Our target was a bacterial protein, a putative pterin-4-alpha-carbinolamine dehydratase. The site in question brought together a strand, parts of helices, nearby loops and the tail of the chain.

The target sequence, possibly a single domain of the protein, was: MGKVQPLSRSEVDDALKGMKDWRLENDSLKAVFTFKDFKNAFDFMRKVAQIAEEMNHHPAWSNVYNKVTFALYTHDAGNKVSEKDVALARRVSGLLQAS

The binder, a nanobody of 124 residues, started as: QWQLVESGGGLVQAGGSLRLSCTASGRTFSRYMMGWYRQTAGNEREWVAYIDDDGDTNYADSVKGRFTISRDNAKNTVYLQMNSLKPEDTAVYYCAAAKAGVISNMKNGRGSSWGQGTPVTVSS

We numbered each chain sequentially, without an antibody scheme. On the target, the site took in Lys20 and Asp21, the stretch from Phe33 to Lys36, the helical residues Asn40 and Lys47, and the end of the chain from Leu95 to Ser99. All structures and outcomes were computed rather than measured, with each effect judged by comparing predicted interfaces. Each round made one replacement in the best design so far, the incumbent.

We began with p.Lys99Trp in the binder's CDR3 loop, where the lysine lay against target Leu96 and Ala98, near the like charge of target Lys47. In the model, this appeared to leave the nanobody worse at binding. The variant could not be placed reliably, so we could only infer that a bulky ring suited this spot less than a flexible chain.

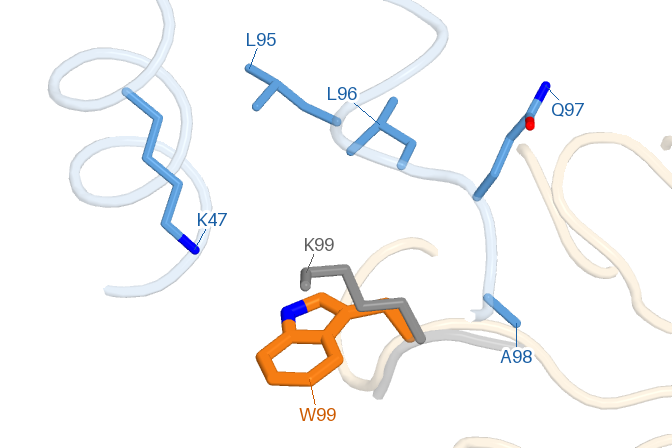
Here is p.Lys99Trp, with the old side chain in gray, the new one in orange, and target Lys47 and Leu95 to Ala98 in blue. These views use one predicted model apiece and draw its polar contacts as dashes; the discussion ignores those that don't recur across predictions.

Round two tried p.Asp54Tyr in CDR2, where the aspartate formed a salt bridge with target Lys36. Predicted affinity fell. No dependable pose emerged, but the replacement removed one of the acidic groups gathered around that positive charge, a plausible cost.

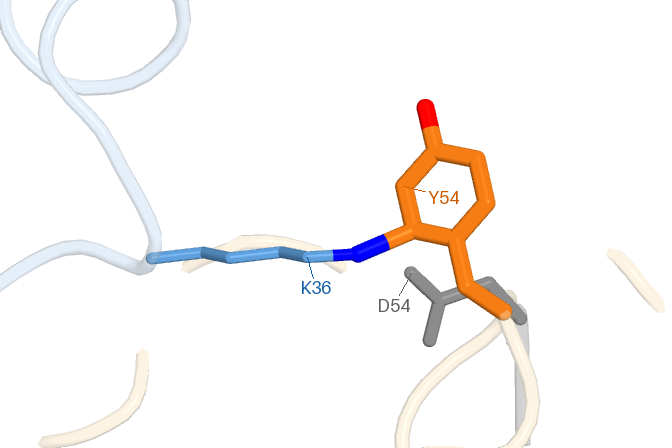
This view shows p.Asp54Tyr with target Lys36.

Round three, p.Lys99Gly, removed the side chain that rested on target Leu96 and Ala98 near Lys47. The model reported a weaker interface. It offered no trustworthy pose, though the lysine's packing may have been worth more than any relief from charge repulsion.

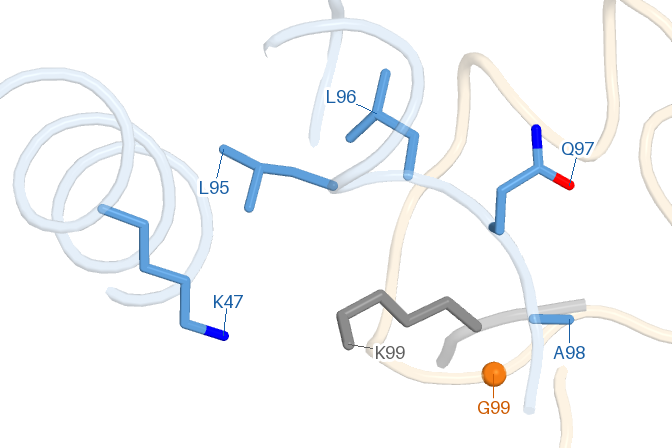
Target Lys47 and Leu95 to Ala98 accompany p.Lys99Gly.

Round four brought p.Arg110Tyr in CDR3, where the arginine made a salt bridge with target Asp21 and leaned on target Leu96. The modelled binder came out about as sticky as before, so the starting design stayed. The tyrosine lay against target Lys20, Asp21 and Ser93, while binder Lys99 gained a hydrogen bond to the backbone of target Leu95. These contacts perhaps offset the lost salt bridge.

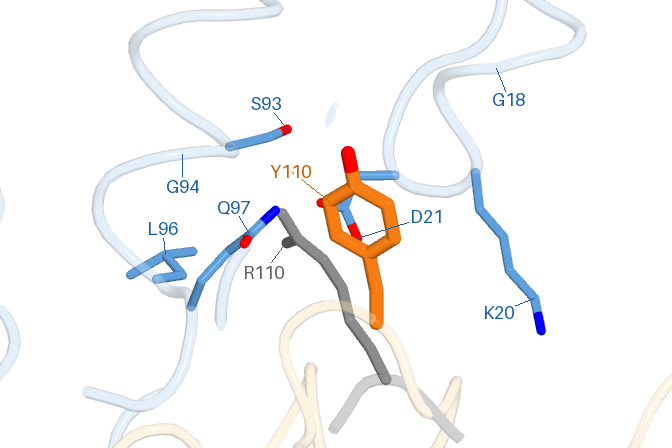
Here p.Arg110Tyr appears among target residues including Lys20, Asp21, Ser93 and Leu96.

Round five was p.Asn105Gln, also in CDR3, where the asparagine hydrogen-bonded to the backbone of target Leu96. Against the incumbent, it won on predicted binding by a wide margin and was carried forward. The glutamine hydrogen-bonded to target Asp21 and packed against Leu96. Elsewhere, binder Ser104 settled against target Thr34, and binder Arg110 and Gly111 gained hydrogen bonds to the backbones of target Lys20 and Ala98, respectively. One extra methylene probably let the amide reach Asp21.

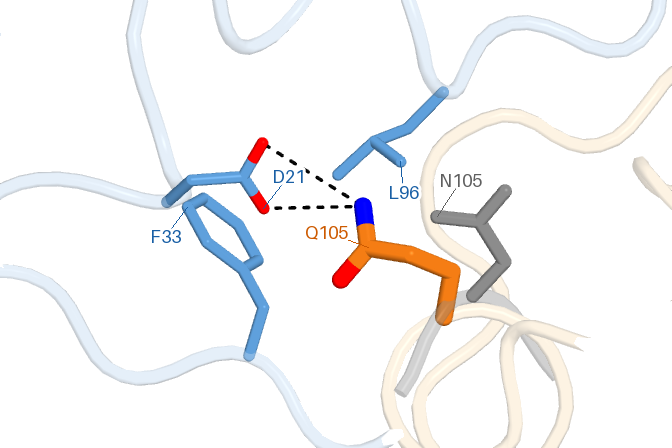
This view shows p.Asn105Gln with target Asp21, Phe33 and Leu96.

Round six made p.Ala100Leu at a CDR3 alanine that only grazed target Asn40. In the model, this appeared to leave the nanobody far worse at binding. There was no reliable pose to explain why, although the loop may have lacked room for a larger side chain.

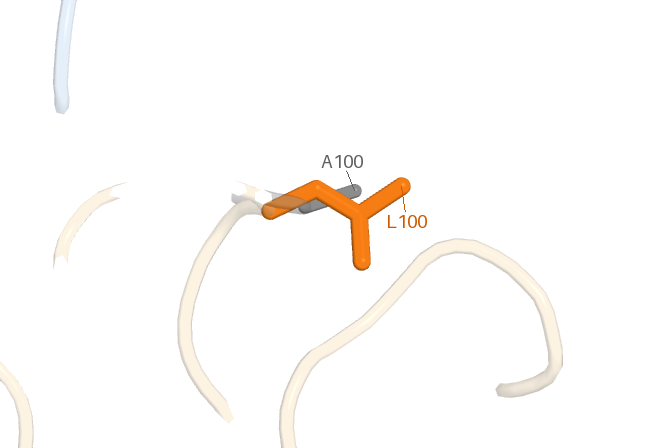
Here is p.Ala100Leu, with no target residue near enough to draw.

Round seven tried p.Ala98Trp at the base of CDR3, where the binder's alanine just brushed the target's own Ala98. Computed affinity dropped sharply. The tryptophan hardly met target Leu96 and Ala98. Binder Asp53 gained a salt bridge with target Lys36, but binder Ile103 lost its packing against target Thr34, and binder Gly111 its backbone bond to target Ala98. The ring probably displaced the loop.

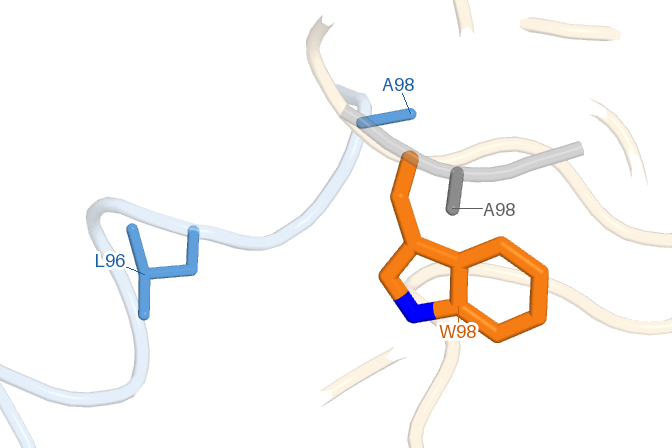
Target Leu96 and Ala98 accompany the binder's p.Ala98Trp.

Round eight was p.Lys99Asn, at a lysine then resting on target Leu95 and Leu96. The model reported a much weaker interface and could not settle on a pose. A short polar side chain presumably could not supply the packing of lysine's long hydrocarbon stem.

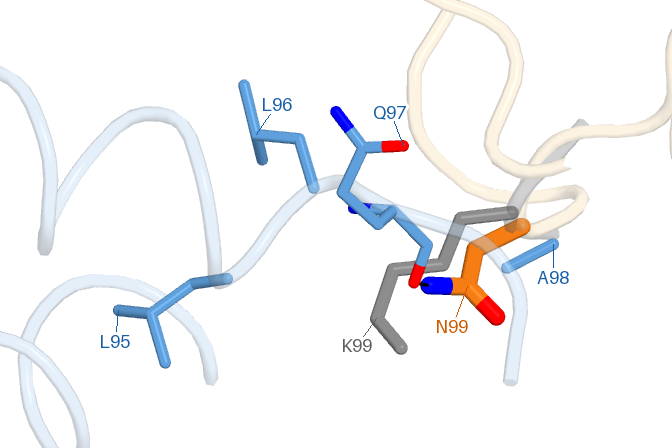
This view shows p.Lys99Asn with target Leu95 to Ala98.

Round nine brought p.Gly111Pro in CDR3, where the glycine shared a backbone hydrogen bond with target Ala98. It beat the incumbent decisively on predicted binding and took its place. Proline gave up that bond and only skimmed target Gln97. However, binder Ser112 now hydrogen-bonded to target Gln97 and the backbone of target Ala98, against which binder Lys99 also packed. Proline restricts the backbone, so it may have held its neighbors in a useful position.

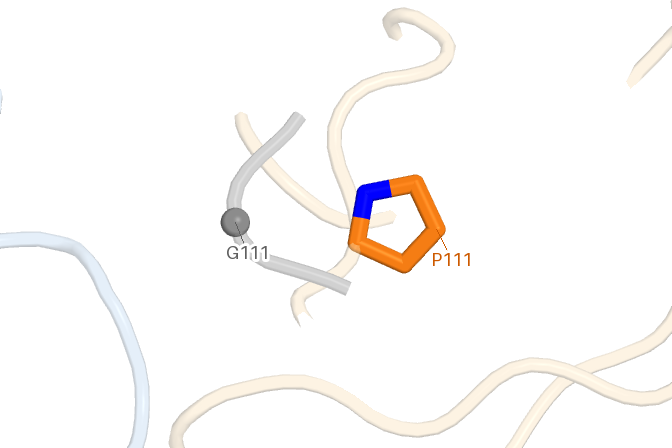
Here is p.Gly111Pro, with the old binder laid onto the new pose and no target residue near enough to draw.

Round ten made p.Arg110Ile, where the arginine now lay against target Lys20 and Asp21 and formed a salt bridge with the latter. In the model, the nanobody appeared far worse at binding. Isoleucine kept only the Lys20 contact, and binder Ser112 lost its bond to target Gln97. Unlike the earlier tyrosine, it offered Asp21 nothing, which may explain the difference.

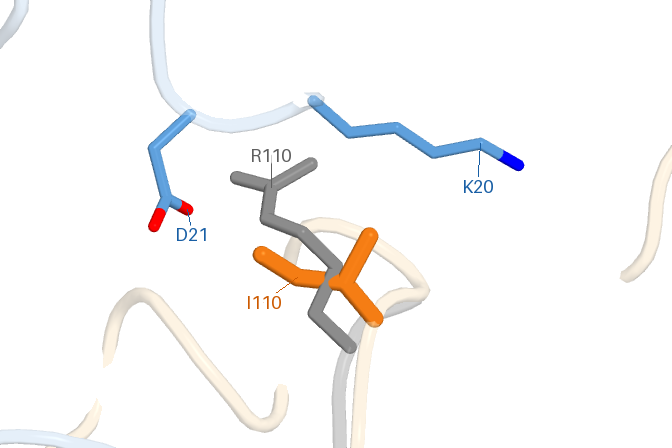
Target Lys20 and Asp21 accompany p.Arg110Ile.

Round eleven tried p.Ile103Leu in CDR3. The isoleucine shared a backbone hydrogen bond with target Thr34 and lay along Thr34, Phe35 and Lys36. Predicted affinity was greatly reduced. Yet leucine kept those contacts, so the local picture did not explain the result. Farther away, binder Asp52 gained packing with target Lys36, and binder Gln105 a bond to the backbone of target Leu96. Meanwhile, binder Lys99 and Arg110 lost packing with target Ala98 and Asp21, respectively, and binder Ser112 lost its bond to target Gln97. Moving the side chain's branch point may have shifted the loop.

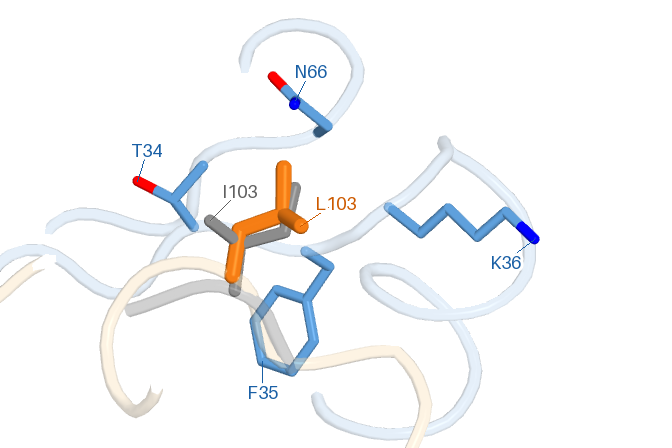
This view shows p.Ile103Leu with target Thr34, Phe35, Lys36 and Asn66.

Round twelve was p.Gln105Val, at the glutamine that hydrogen-bonded to target Asp21 and rested on Leu96. The model reported a greatly weakened interface. Valine still touched Leu96 but had no polar group for Asp21, suggesting that packing alone was not enough here.

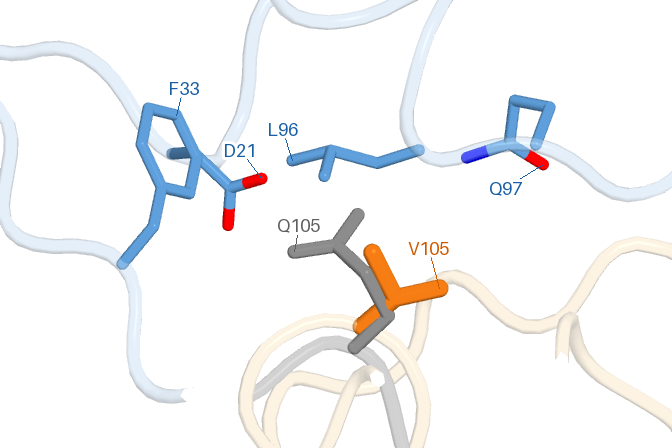
Here is p.Gln105Val with target Asp21, Phe33, Leu96 and Gln97.

Round thirteen brought p.Lys99Ser, with the lysine now stretched along target Leu96, Gln97 and Ala98. The modelled binder became far less sticky. Serine scarcely reached those residues. Although binder Gln105 gained a bond to the backbone of target Leu96, the binder lost Ser104's packing with target Thr34, Arg110's packing with target Asp21 and Ser112's bond to target Gln97. Again, a long, slender side chain seemed to fit best.

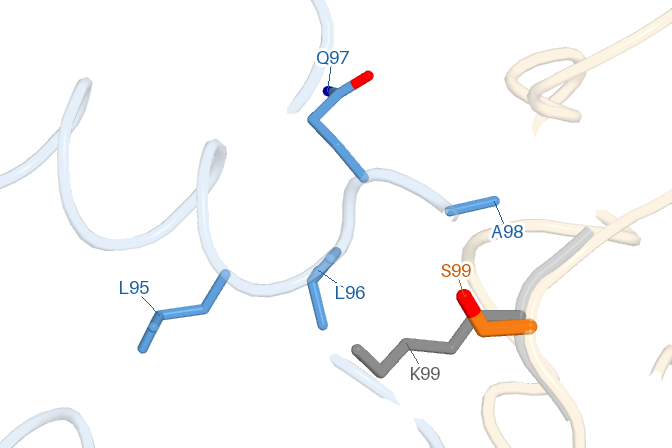
Target Leu95 to Ala98 accompany p.Lys99Ser.

Round fourteen made p.Gly101Trp, at a CDR3 glycine whose backbone hydrogen-bonded to that of target Lys36. Against the incumbent, it lost heavily on predicted binding. No convincing pose was found; so close an approach between backbones may have left no space for a large ring.

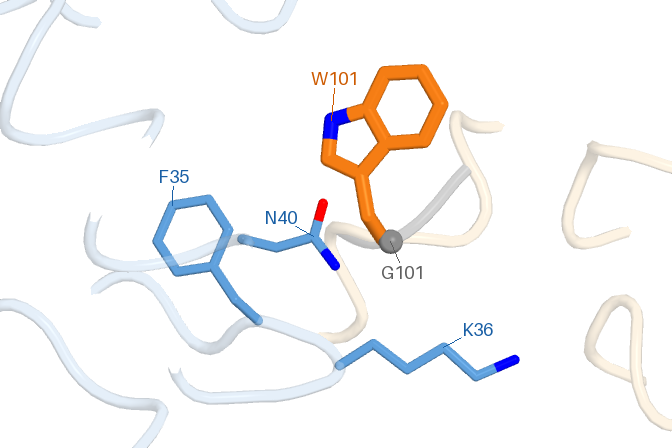
This view shows p.Gly101Trp with target Phe35, Lys36 and Asn40.

Round fifteen tried p.Tyr32Glu in CDR1, where the tyrosine leaned on target Ala98. In the model, binding appeared about the same, and the incumbent stayed. The glutamate made only glancing contact with that alanine, suggesting that the ring's packing had contributed little.

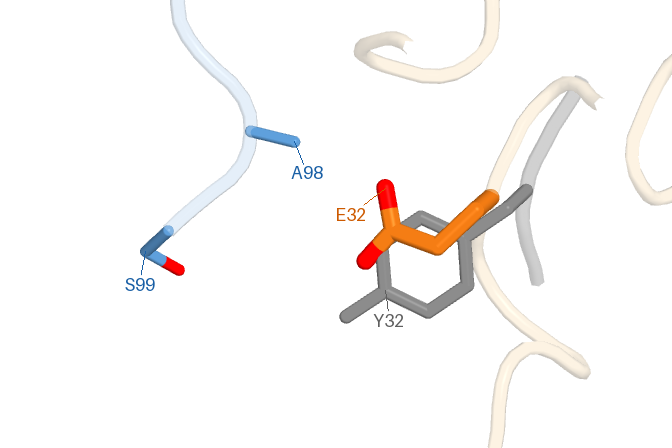
Here is p.Tyr32Glu with target Ala98 and Ser99.

Round sixteen, p.Gln105Gly, removed the side chain that spanned target Asp21 and Leu96. Computed affinity went down. Glycine made no lasting target contact, and the binder lost Ser104's packing with target Thr34 and Ser112's bond to target Gln97. In return, binder Asp52 packed against target Lys36, and binder Lys99 bonded to the backbone of target Leu95. Losing the reach to Asp21 was again a likely cause, though the contacts did not explain why glycine cost less than valine.

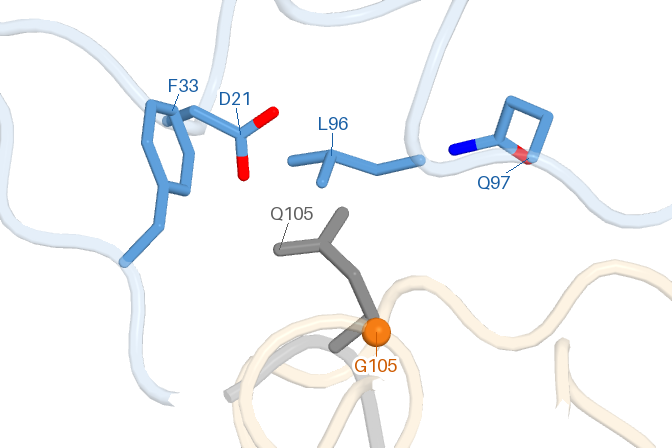
Target Asp21, Phe33, Leu96 and Gln97 accompany p.Gln105Gly.

Round seventeen was p.Ile103Asn, at the isoleucine that paired with the backbone of target Thr34 and covered Thr34 to Lys36. The model reported a far weaker interface, with no reliable pose. Taken with the leucine result, this suggested that the position depended on isoleucine's particular nonpolar shape.

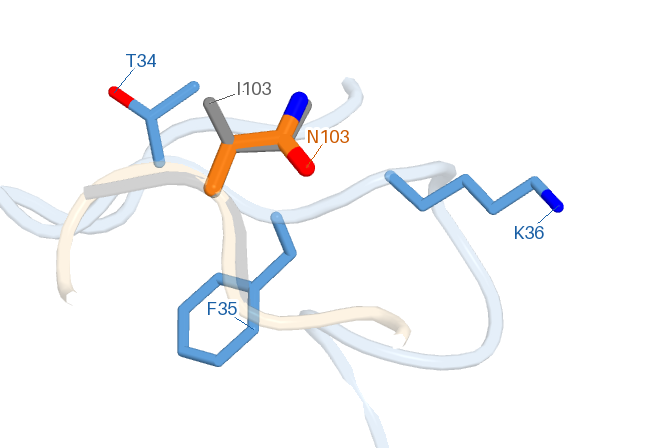
This view shows p.Ile103Asn with target Thr34, Phe35 and Lys36.

Round eighteen brought p.Ala98Gly, at the binder alanine that lightly touched target Ala98. The modelled binder grew stickier and became the incumbent. Glycine itself still hardly touched the target. However, binder Arg27 gained a hydrogen bond to the backbone of target Ser99, and the backbone of binder Arg110 gained one to target Gln97, even as binder Lys99 came near the like charge of target Lys47. Less bulk perhaps let the loop settle, consistent with tryptophan's opposite effect.

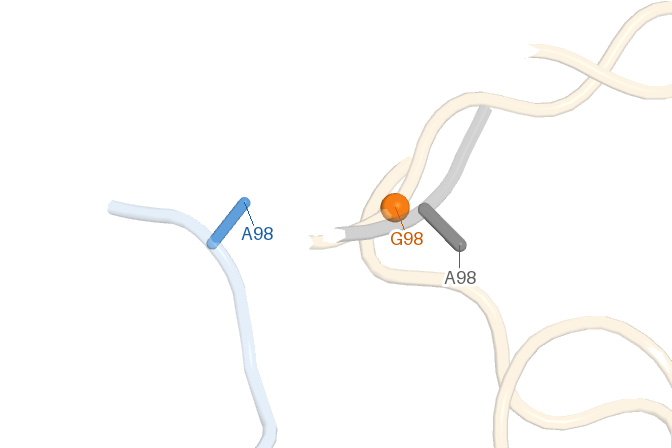
Here is the binder's p.Ala98Gly with target Ala98.

Round nineteen made p.Arg110Glu. The arginine lay against target Lys20 and Asp21, formed a salt bridge with Asp21 and bonded through its backbone to target Gln97. Against the incumbent, the replacement lost on predicted binding. Glutamate retained only the packing with Lys20. As with isoleucine, losing contact with Asp21 was the likely cost, and a negative side chain would be a poor partner for that aspartate.

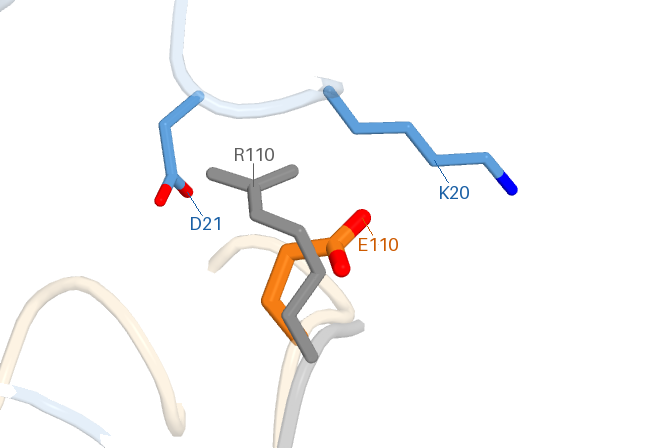
Target Lys20 and Asp21 accompany p.Arg110Glu.

The best design overall thus carried p.Ala98Gly, p.Asn105Gln and p.Gly111Pro. It ranked far above the start in predicted binding, and its interface was modelled with confidence.

Its sequence was: QWQLVESGGGLVQAGGSLRLSCTASGRTFSRYMMGWYRQTAGNEREWVAYIDDDGDTNYADSVKGRFTISRDNAKNTVYLQMNSLKPEDTAVYYCAAGKAGVISQMKNGRPSSWGQGTPVTVSS

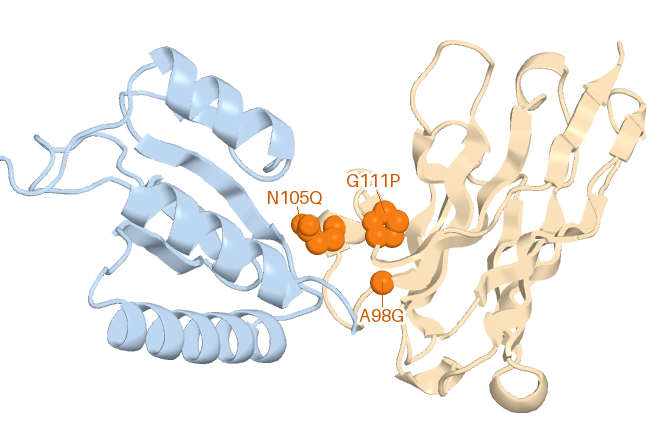
The whole final complex shows the target in pale blue, the binder in pale orange and the side chains that differ from the start as orange spheres.

So what did this target want from a binder? The predictions favored an interface carried mainly by CDR3, with binder Gly101, Ile103 and Ser104 pairing backbone to backbone with target Lys36 and Thr34. Binder Val102, never varied, packed against target Phe35 and Leu96. Among the binder's side chains, they favored isoleucine specifically at 103, a long lysine at 99 along the target's tail, and an aspartate at 54 facing target Lys36. They also favored engaging target Asp21, through glutamine at binder position 105 and arginine at 110, where tyrosine had tied in the starting design. Glycine at binder position 98 and proline at 111 seemed to help by shaping the loop, while position 32 tolerated glutamate.

The predictions argued against adding bulk at binder positions 98, 100 and 101, shortening or enlarging Lys99, reshaping Ile103, removing the charge of Asp54, or putting anything at 105 or 110 that let go of target Asp21.